Side-chain swaps in a minibinder for a bacterial helix-turn-helix transcriptional regulator

Target, a bacterial helix-turn-helix transcriptional regulator: MSQVLHIKNMVCPRCITAVKNAFTEQGHDVQDVALGEVVLNQPLSKTSRDTVSETLKKLGFELLEEGRSSLVSKIKTLIIDRIHHNEEERTENFSTYLADQLSHDYSYLSRLFSSVEGITIERFVTRQRVEKVKELLFYDELSLKEIAYRLNYSSPAYLSTQFKKEIGMTPGEFKKLHRPGHHPLDSI

Starting binder: QPVDYRRLAEEIRRIARNPSEEMRRRELARFLRENPEVRRFHPGMEALIRSRGLQVFLNYIGRWLRRR

Predicted structure:
């Protein structure tokens, strides 16, 4: 079972080696290290987390609090899965869905997400829906009406308005510029 | 050796579900190094990722692999 950790102040490539060594010297099995993130093959114990946190502080880094970091990641995963990977189920009310899945009231989840990500949960959902619209337009297999229904837009007109707001052009204009050819990359 | 497209499609799905964009990007890069035939089929992938996004590309590649 892997765990993603977020490390504050990892601003240069040399930091990756220093952070990786801080974990491996403590006996932790590191799967990957990137700027700002460490992926472990197993979650840290509370004691191990405190020890790693102190080591990182001495090096000028900061391990973000586990519960909040994990909860933000779970919010994103639930939204990504529901929009991109669960074609059989439409989610009409993300606030209820997230609160039920994560056992926290939505007000708490909303404030936490915004304080970490700098955008609202609602805006993140909108971005993910628009990303899915781009994908479905790229395939050129569904009408705008069918796309709006699948993604729980109230109408094709509302979808078009939100898409233009996020992308800067209508779905029709976007489809025209990025049409699938014999190679999906030809229109770029 | 025959390409196991089903296994590759499941690996791409796992990558696409990761909430970390950086992890999705790194895992995709590793996937393409380990599967050069997939990389050669998609020579303009960097431009597609730039114009349409990493998530769109991962979903597209996953769909392509499942249909093989």
């Amino acid at each position: 079972m892997s765990q993603v950790l977020h490390i504050k102040n990892m601003v240069c490539p040399r930091c990756i080696t220093a952070v990786k060594n801080a974990f491996t010297e403590q006996g932790h099995d590191v799967q990957d290290v990137a700027l700002g993130e460490v992926v472990l093959n197993q979650p840290l114990s509370k004691t191990s987390r405190d020890t790693v946190s102190e080591t990182l502080k001495k090096l000028g880094f900061e391990l973000l609090e586990e519960g909040r970091s994990s909860l933000v990641s779970k919010i994103k995963t639930l939204i990504i899965d529901r929009i991109h990977h669960n074609e059989e189920e439409r989610t009409e009310n993300f606030s209820t869905y997230l609160a039920d899945q994560l056992s926290h009231d939505y007000s708490y989840l909303s404030r936490l997400f915004s304080s970490v990500e700098g955008i609202t949960i609602e805006r993140f959902v909108t971005r993910q829906r628009v990303e899915k619209v781009k994908e479905l337009l790229f395939y050129d297999e569904l009408s705008l009406k069918e796309i709006a229904y699948r993604l729980n837009y109230s109408s094709p007109a509302y979808l078009s308005t939100q898409f233009k707001k996020e992308i800067g052009m209508t779905p029709g204009e976007f489809k025209k510029l990025h049409r699938p050819g014999h190679h999906p990359l030809d229109s770029i | 050796q025959p390409v196991d497209y089903r296994r590759l499609a499941e690996e791409i799905r796992r990558i696409a579900r990761n909430p970390s964009e950086e992890m999705r990007r790194r895992e995709l890069a590793r996937f393409l190094r380990e599967n050069p035939e997939v990389r050669r089929f998609h020579p303009g992938m960097e431009a597609l990722i730039r114009s349409r996004g990493l998530q769109v590309f991962l979903n597209y590649i996953g769909r392509w692999l499942r249909r093989r």

Every structure and binding outcome here is computed, not measured.

1. The starting binder is the first baseline. Its Asn18 grazes target Ile80, and its Asn59 hydrogen-bonds to target His84 and Glu135. Judge the Asn18Leu plus Asn59Tyr design: does predicted binding drop? Result: Yes, steeply, so the baseline stays. No reliable complex emerges. Tyrosine may be too bulky to keep asparagine's bonds, but either swap could be responsible.

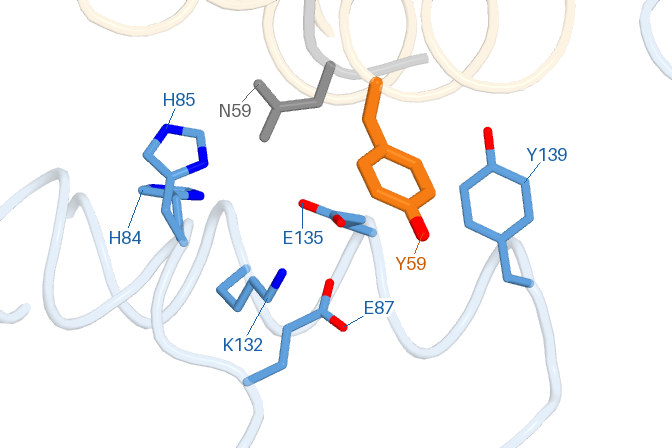
Asn59Tyr, old side chain gray and new orange, with target residues including His84 and Glu135 in blue. These views use one predicted model apiece and draw its polar contacts as dashes; the text counts only contacts that most of the models share.

2. Binder Asn59, in helix 5, rests against target Glu135 while bonding to it and His84. Does Asn59Gln help or hurt predicted binding? Result: It hurts badly. The binder's placement becomes uncertain. Glutamine keeps the amide but adds a carbon, suggesting that these bonds need a precise reach.

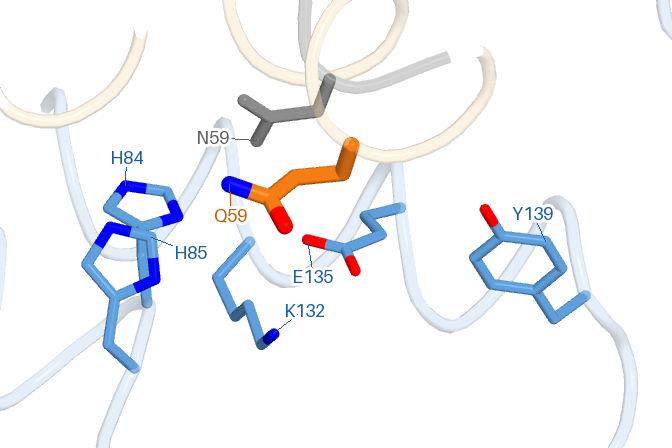
Asn59Gln beside target His84 and Glu135.

3. Binder Arg63, in helix 5, lies against target Tyr139 and forms a salt bridge with Glu141. Should Arg63Glu be avoided? Result: Yes, predicted binding drops sharply. No dependable docking remains, probably because reversing the charge turns attraction to Glu141 into repulsion.

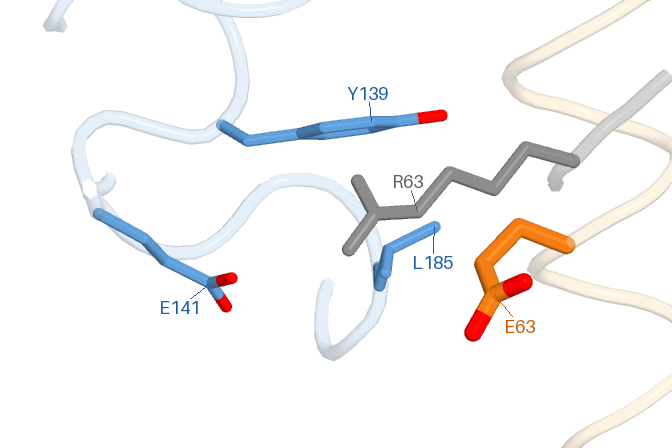
Arg63Glu with target Tyr139, Glu141 and Leu185.

4. Binder Arg26, in helix 2, has no consistent target partner. Is the Arg26Phe design expected to bind worse? Result: Yes, far worse. The complex cannot be modelled reliably. A flexible, charged side chain becomes an oily ring, but the contacts do not explain the loss.

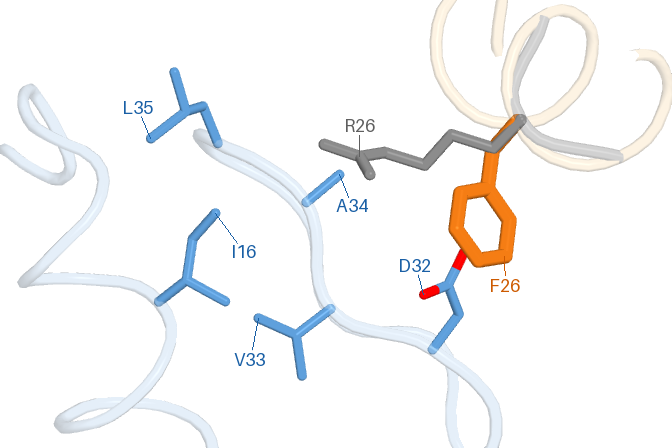
Arg26Phe overlaid on the earlier pose, near target Asp32, Val33 and Ala34.

5. In binder helix 5, Gln55 leans on target His84, and Asn59 bonds to target His84 and Glu135. Would Gln55Ser with Asn59Ser improve on the baseline? Result: No, a major predicted setback. The binder has no clear placement. Serines may be too short to reach these partners, though the two effects cannot be separated.

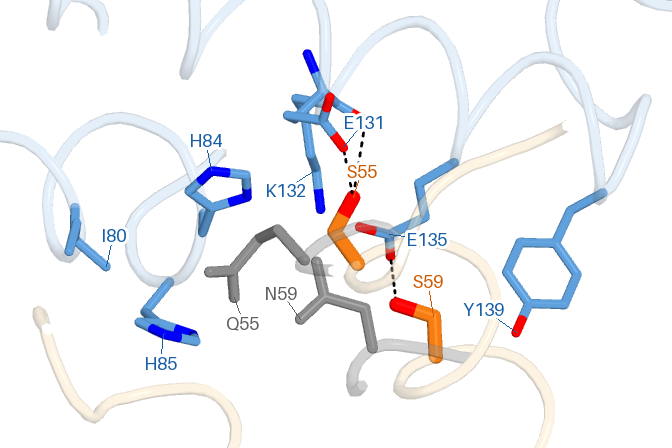
Gln55Ser and Asn59Ser near target Ile80, His84 and Glu135.

6. Binder Met23, in helix 2, brushes target Val39, while Asn59 bridges target His84 and Glu135. Judge Met23Leu with Asn59Leu: does predicted binding drop? Result: Yes, heavily. No trustworthy arrangement appears. Leucine's side chain cannot hydrogen-bond, a plausible cost at position 59, although Met23Leu may contribute.

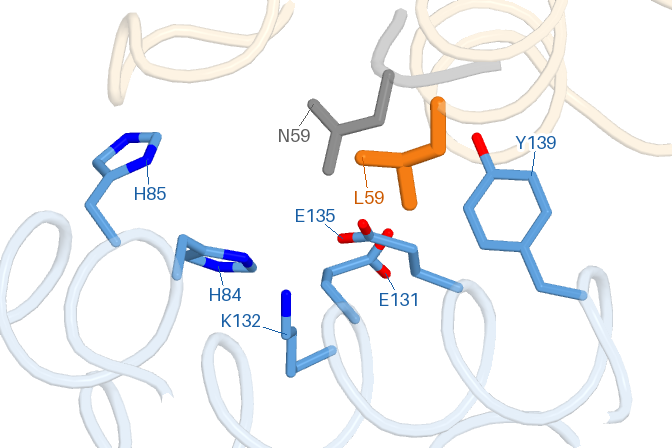
Asn59Leu among target His84, Glu135 and Tyr139.

7. Binder Pro19 sits against target Ser73 and Lys76, while Gly44, in another binder loop, makes no lasting contact. Does Pro19His with Gly44Tyr help or hurt? Result: It greatly hurts predicted binding. Docking becomes uncertain. Proline restricts a backbone and glycine permits unusual turns, so either replacement might distort its loop.

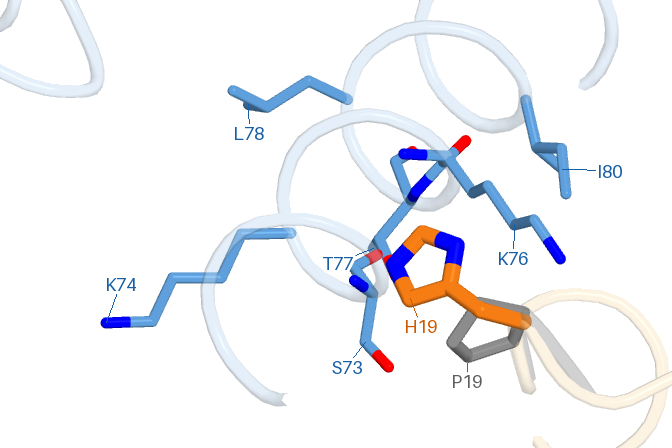
Pro19His overlaid on the earlier pose, near target Ser73, Lys76 and Thr77.

8. Binder Ala16, in helix 1, skims target Ile80 and His85. Binder Arg52, in helix 4, lies against target Phe138, Phe174 and His178, bonding to the last one's backbone. Should Ala16Ile with Arg52Leu be avoided? Result: No, it boosts predicted binding and becomes the baseline. Ile16 meets target His85, which binder Arg17 no longer rests on. Leu52 retains contact with target Phe138 and His178, plus a backbone hydrogen bond to Lys134. Leucine plausibly suits this aromatic patch, but this design alone cannot assign credit.

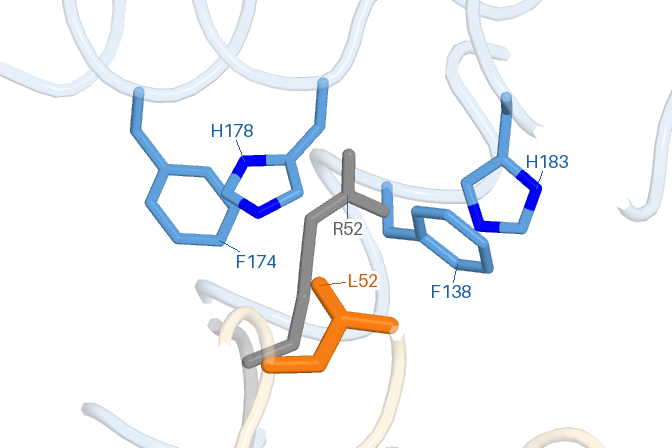
Arg52Leu, the old binder overlaid on the new pose, with target Phe138, Phe174 and His178.

9. Binder Glu22, in helix 2, touches target Asp32, which is also negative. Is the Glu22Gln design expected to bind worse? Result: No, better, and it becomes the baseline. Gln22 nestles against target Asp32, Ala34 and Val39 and hydrogen-bonds to Glu37. The neutral amide probably relieves repulsion from these acidic strands.

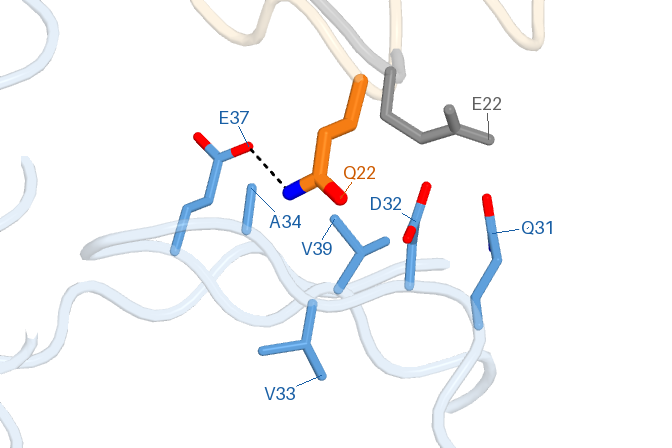
Glu22Gln with target Asp32, Ala34, Glu37 and Val39.

10. Binder Ile16 rests on target His85. Would Ile16Ala improve on the baseline? Result: Yes, a predicted improvement, and it is carried forward. Ala16 only skims target Ile80 and His85, but binder Arg17 regains its contact with His85. A small residue may leave its neighbour room, which suggests that Leu52 drove the gain in design 8.

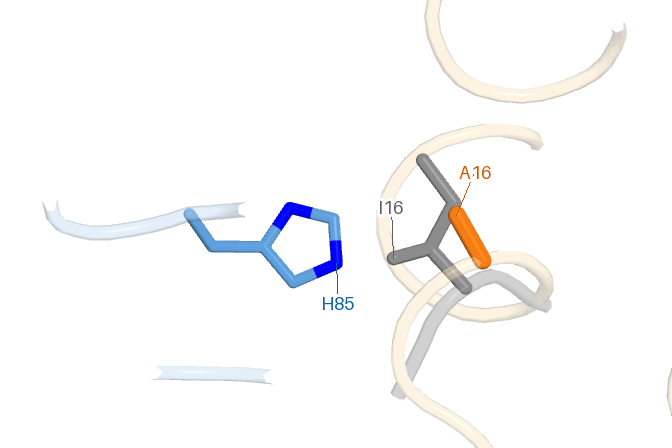
Ile16Ala beside target His85.

11. Binder Gln22 now contacts target Asp32, Val33, Ala34 and Val39, bonding to the strands' backbone and to Glu37. Judge Gln22Gly: does predicted binding drop? Result: No, it holds about steady, and the baseline keeps Gln22. Gly22 hardly reaches the target, while binder Arg25 gains a salt bridge to target Asp32. That may compensate, or shedding the negative charge may matter more than glutamine's bonds.

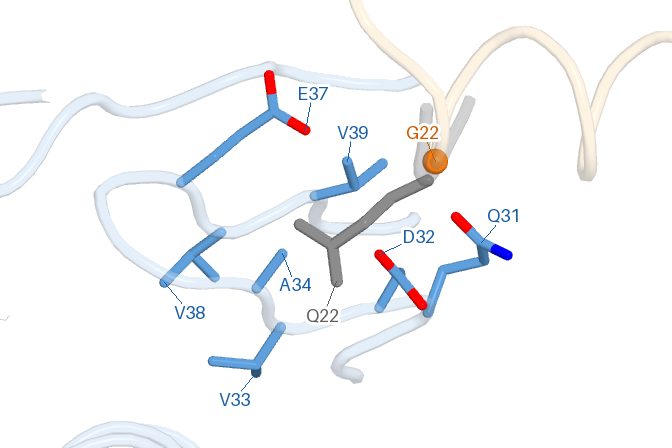
Gln22Gly with target Asp32, Glu37 and Val39.

12. Binder Phe41, in helix 3, grazes target Leu185 and Ile188, while Arg63 engages target Tyr139 and Glu141. Does Phe41Ile with Arg63Tyr help or hurt? Result: It hurts predicted binding. Ile41 has no regular partner, and Tyr63 only brushes Tyr139 and Glu141. The lost salt bridge is a likely cause, consistent with design 3, though Phe41Ile may share the blame.

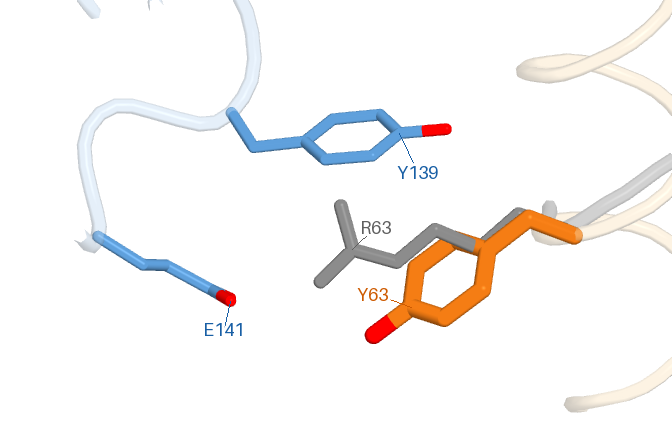
Arg63Tyr beside target Tyr139 and Glu141.

13. Binder Leu48, in helix 4, contacts target His183 and Leu185. Binder Val56, in helix 5, fits against target Glu131, Lys134 and Glu135. Should Leu48Tyr with Val56Glu be avoided? Result: Yes, predicted binding plunges. No convincing complex remains. Glu56 would probably repel the target's glutamates, and Tyr48 might add crowding.

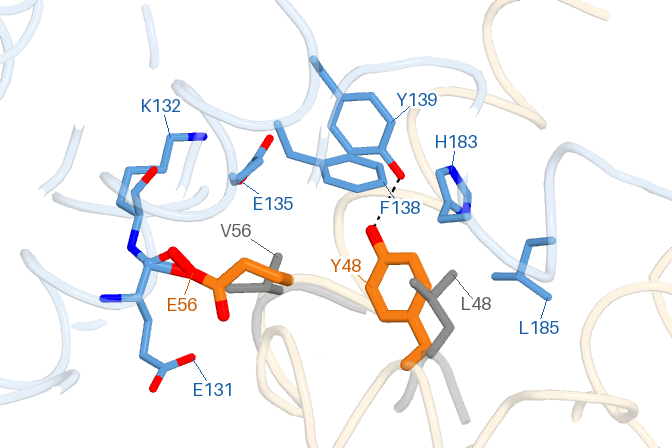
Leu48Tyr and Val56Glu with target Glu131, Glu135, His183 and Leu185.

14. Binder Asn18, in a loop, lightly touches target Ile80. Is the Asn18His design expected to bind worse? Result: No, about equally, so the baseline stands. His18 touches Ile80 just as lightly, suggesting a peripheral position.

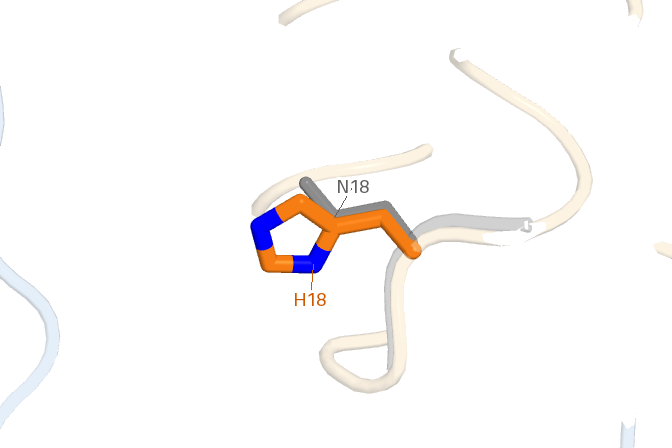
Asn18His, with no target residue near enough to draw.

15. Binder Gly53, in the loop between helices 4 and 5, just reaches target Lys134. Would Gly53Gln improve on the baseline? Result: No, a large predicted setback. Gln53 presses against Lys134, but binder Leu52 loses its backbone bond to that residue, and binder Ser51 loses hold of target His178. Glycine probably allows a turn that positions both neighbours.

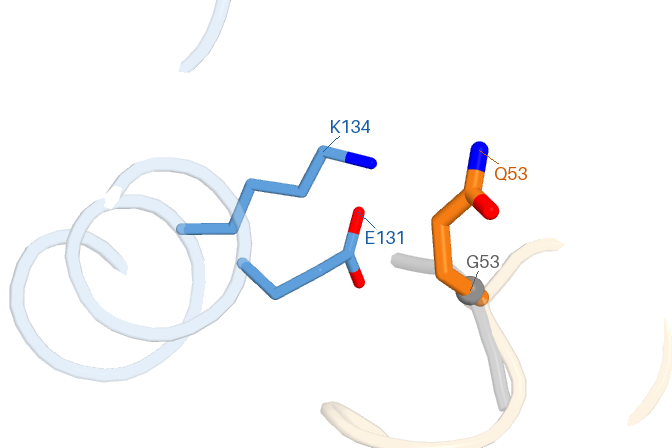
Gly53Gln near target Glu131 and Lys134.

16. Binder Ser51, in helix 4, touches and hydrogen-bonds to target His178. Judge Ser51Ala: does predicted binding drop? Result: No, it stays roughly level, and Ser51 is retained. Ala51 merely skims target Phe174 and His178, while binder Ala16 gains a backbone bond to target His85. The serine's bond appears dispensable, so its loss alone is unlikely to explain design 15.

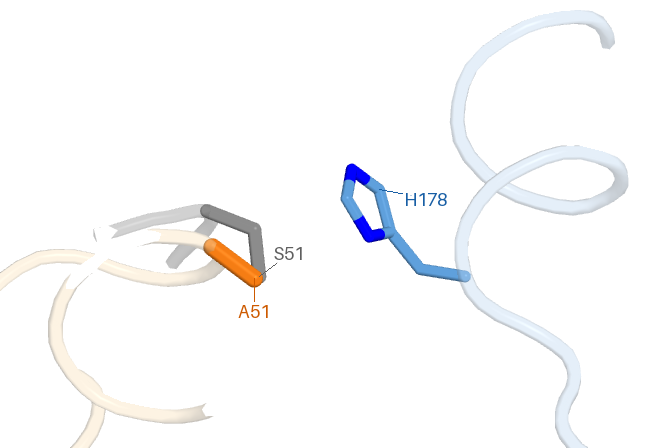
Ser51Ala beside target His178.

17. Binder Arg17, in helix 1, forms a salt bridge with target Asp81 and leans on His85. Binder Leu52 meets target Phe138 and His178 and bonds through its backbone to Lys134. Does Arg17Glu with Leu52Pro help or hurt? Result: It severely hurts predicted binding. The binder cannot be placed reliably. Glutamate may repel Asp81, proline may distort helix 4, or both.

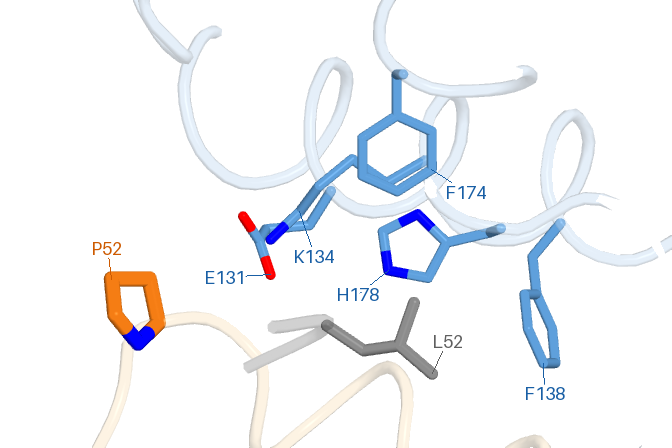
Leu52Pro overlaid on the earlier pose, with target Lys134, Phe138 and His178.

18. Binder Arg26 now lies against target Gln31 and hydrogen-bonds to Asn41. Should Arg26Thr be avoided? Result: Not necessarily; it is predicted to be about neutral, and the baseline stays. Thr26 both touches and bonds to Gln31, perhaps trading one polar link for another. Phenylalanine, tried on an earlier baseline, offers no such side-chain bond.

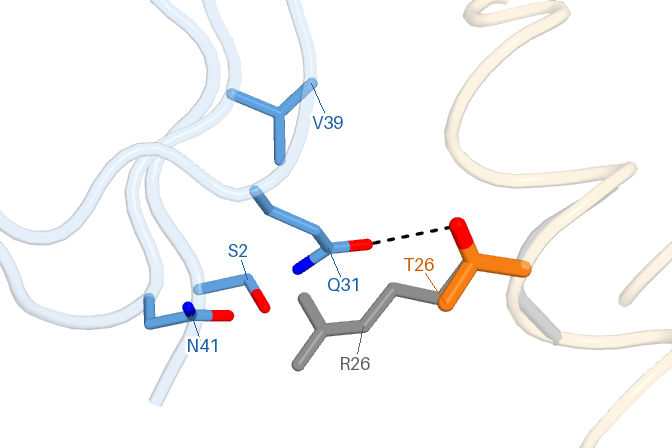
Arg26Thr with target Gln31, Val39 and Asn41.

The best overall is design 10, which carries Glu22Gln and Arg52Leu. Its interface is confidently modelled, and it is predicted to bind far better than the start.

Final binder: QPVDYRRLAEEIRRIARNPSEQMRRRELARFLRENPEVRRFHPGMEALIRSLGLQVFLNYIGRWLRRR

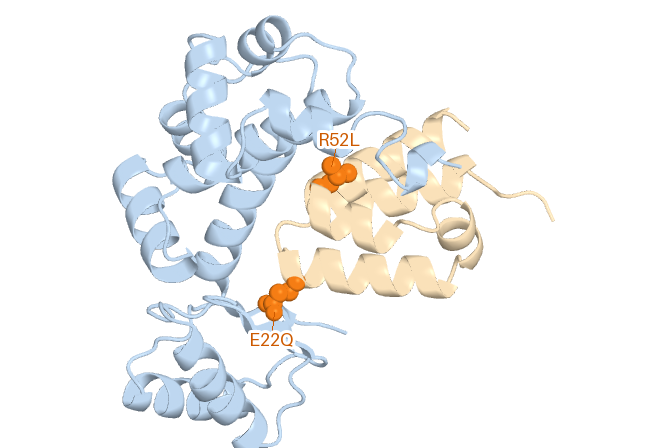
The final complex, target pale blue and binder pale orange, with the side chains changed by Glu22Gln and Arg52Leu as orange spheres.

The predictions favor a binder whose helix 5 offers a short amide, Asn59, to target His84 and Glu135, and a positive charge, Arg63, to target Glu141. They also favor hydrophobic Leu52 against target Phe138 and His178, glycine at binder position 53, small Ala16, and an uncharged residue at 22 facing target Asp32. Binder Arg17, Pro19, Leu48, Gln55 and Val56 also carry contacts and seem worth keeping, though they were changed only in pairs. Binder positions 18, 26 and 51 tolerate histidine, threonine and alanine, respectively. The predictions argue against acidic side chains facing the target's acidic patches, phenylalanine at 26, extra length at 59, and new contacts made at the expense of the backbone bond to target Lys134.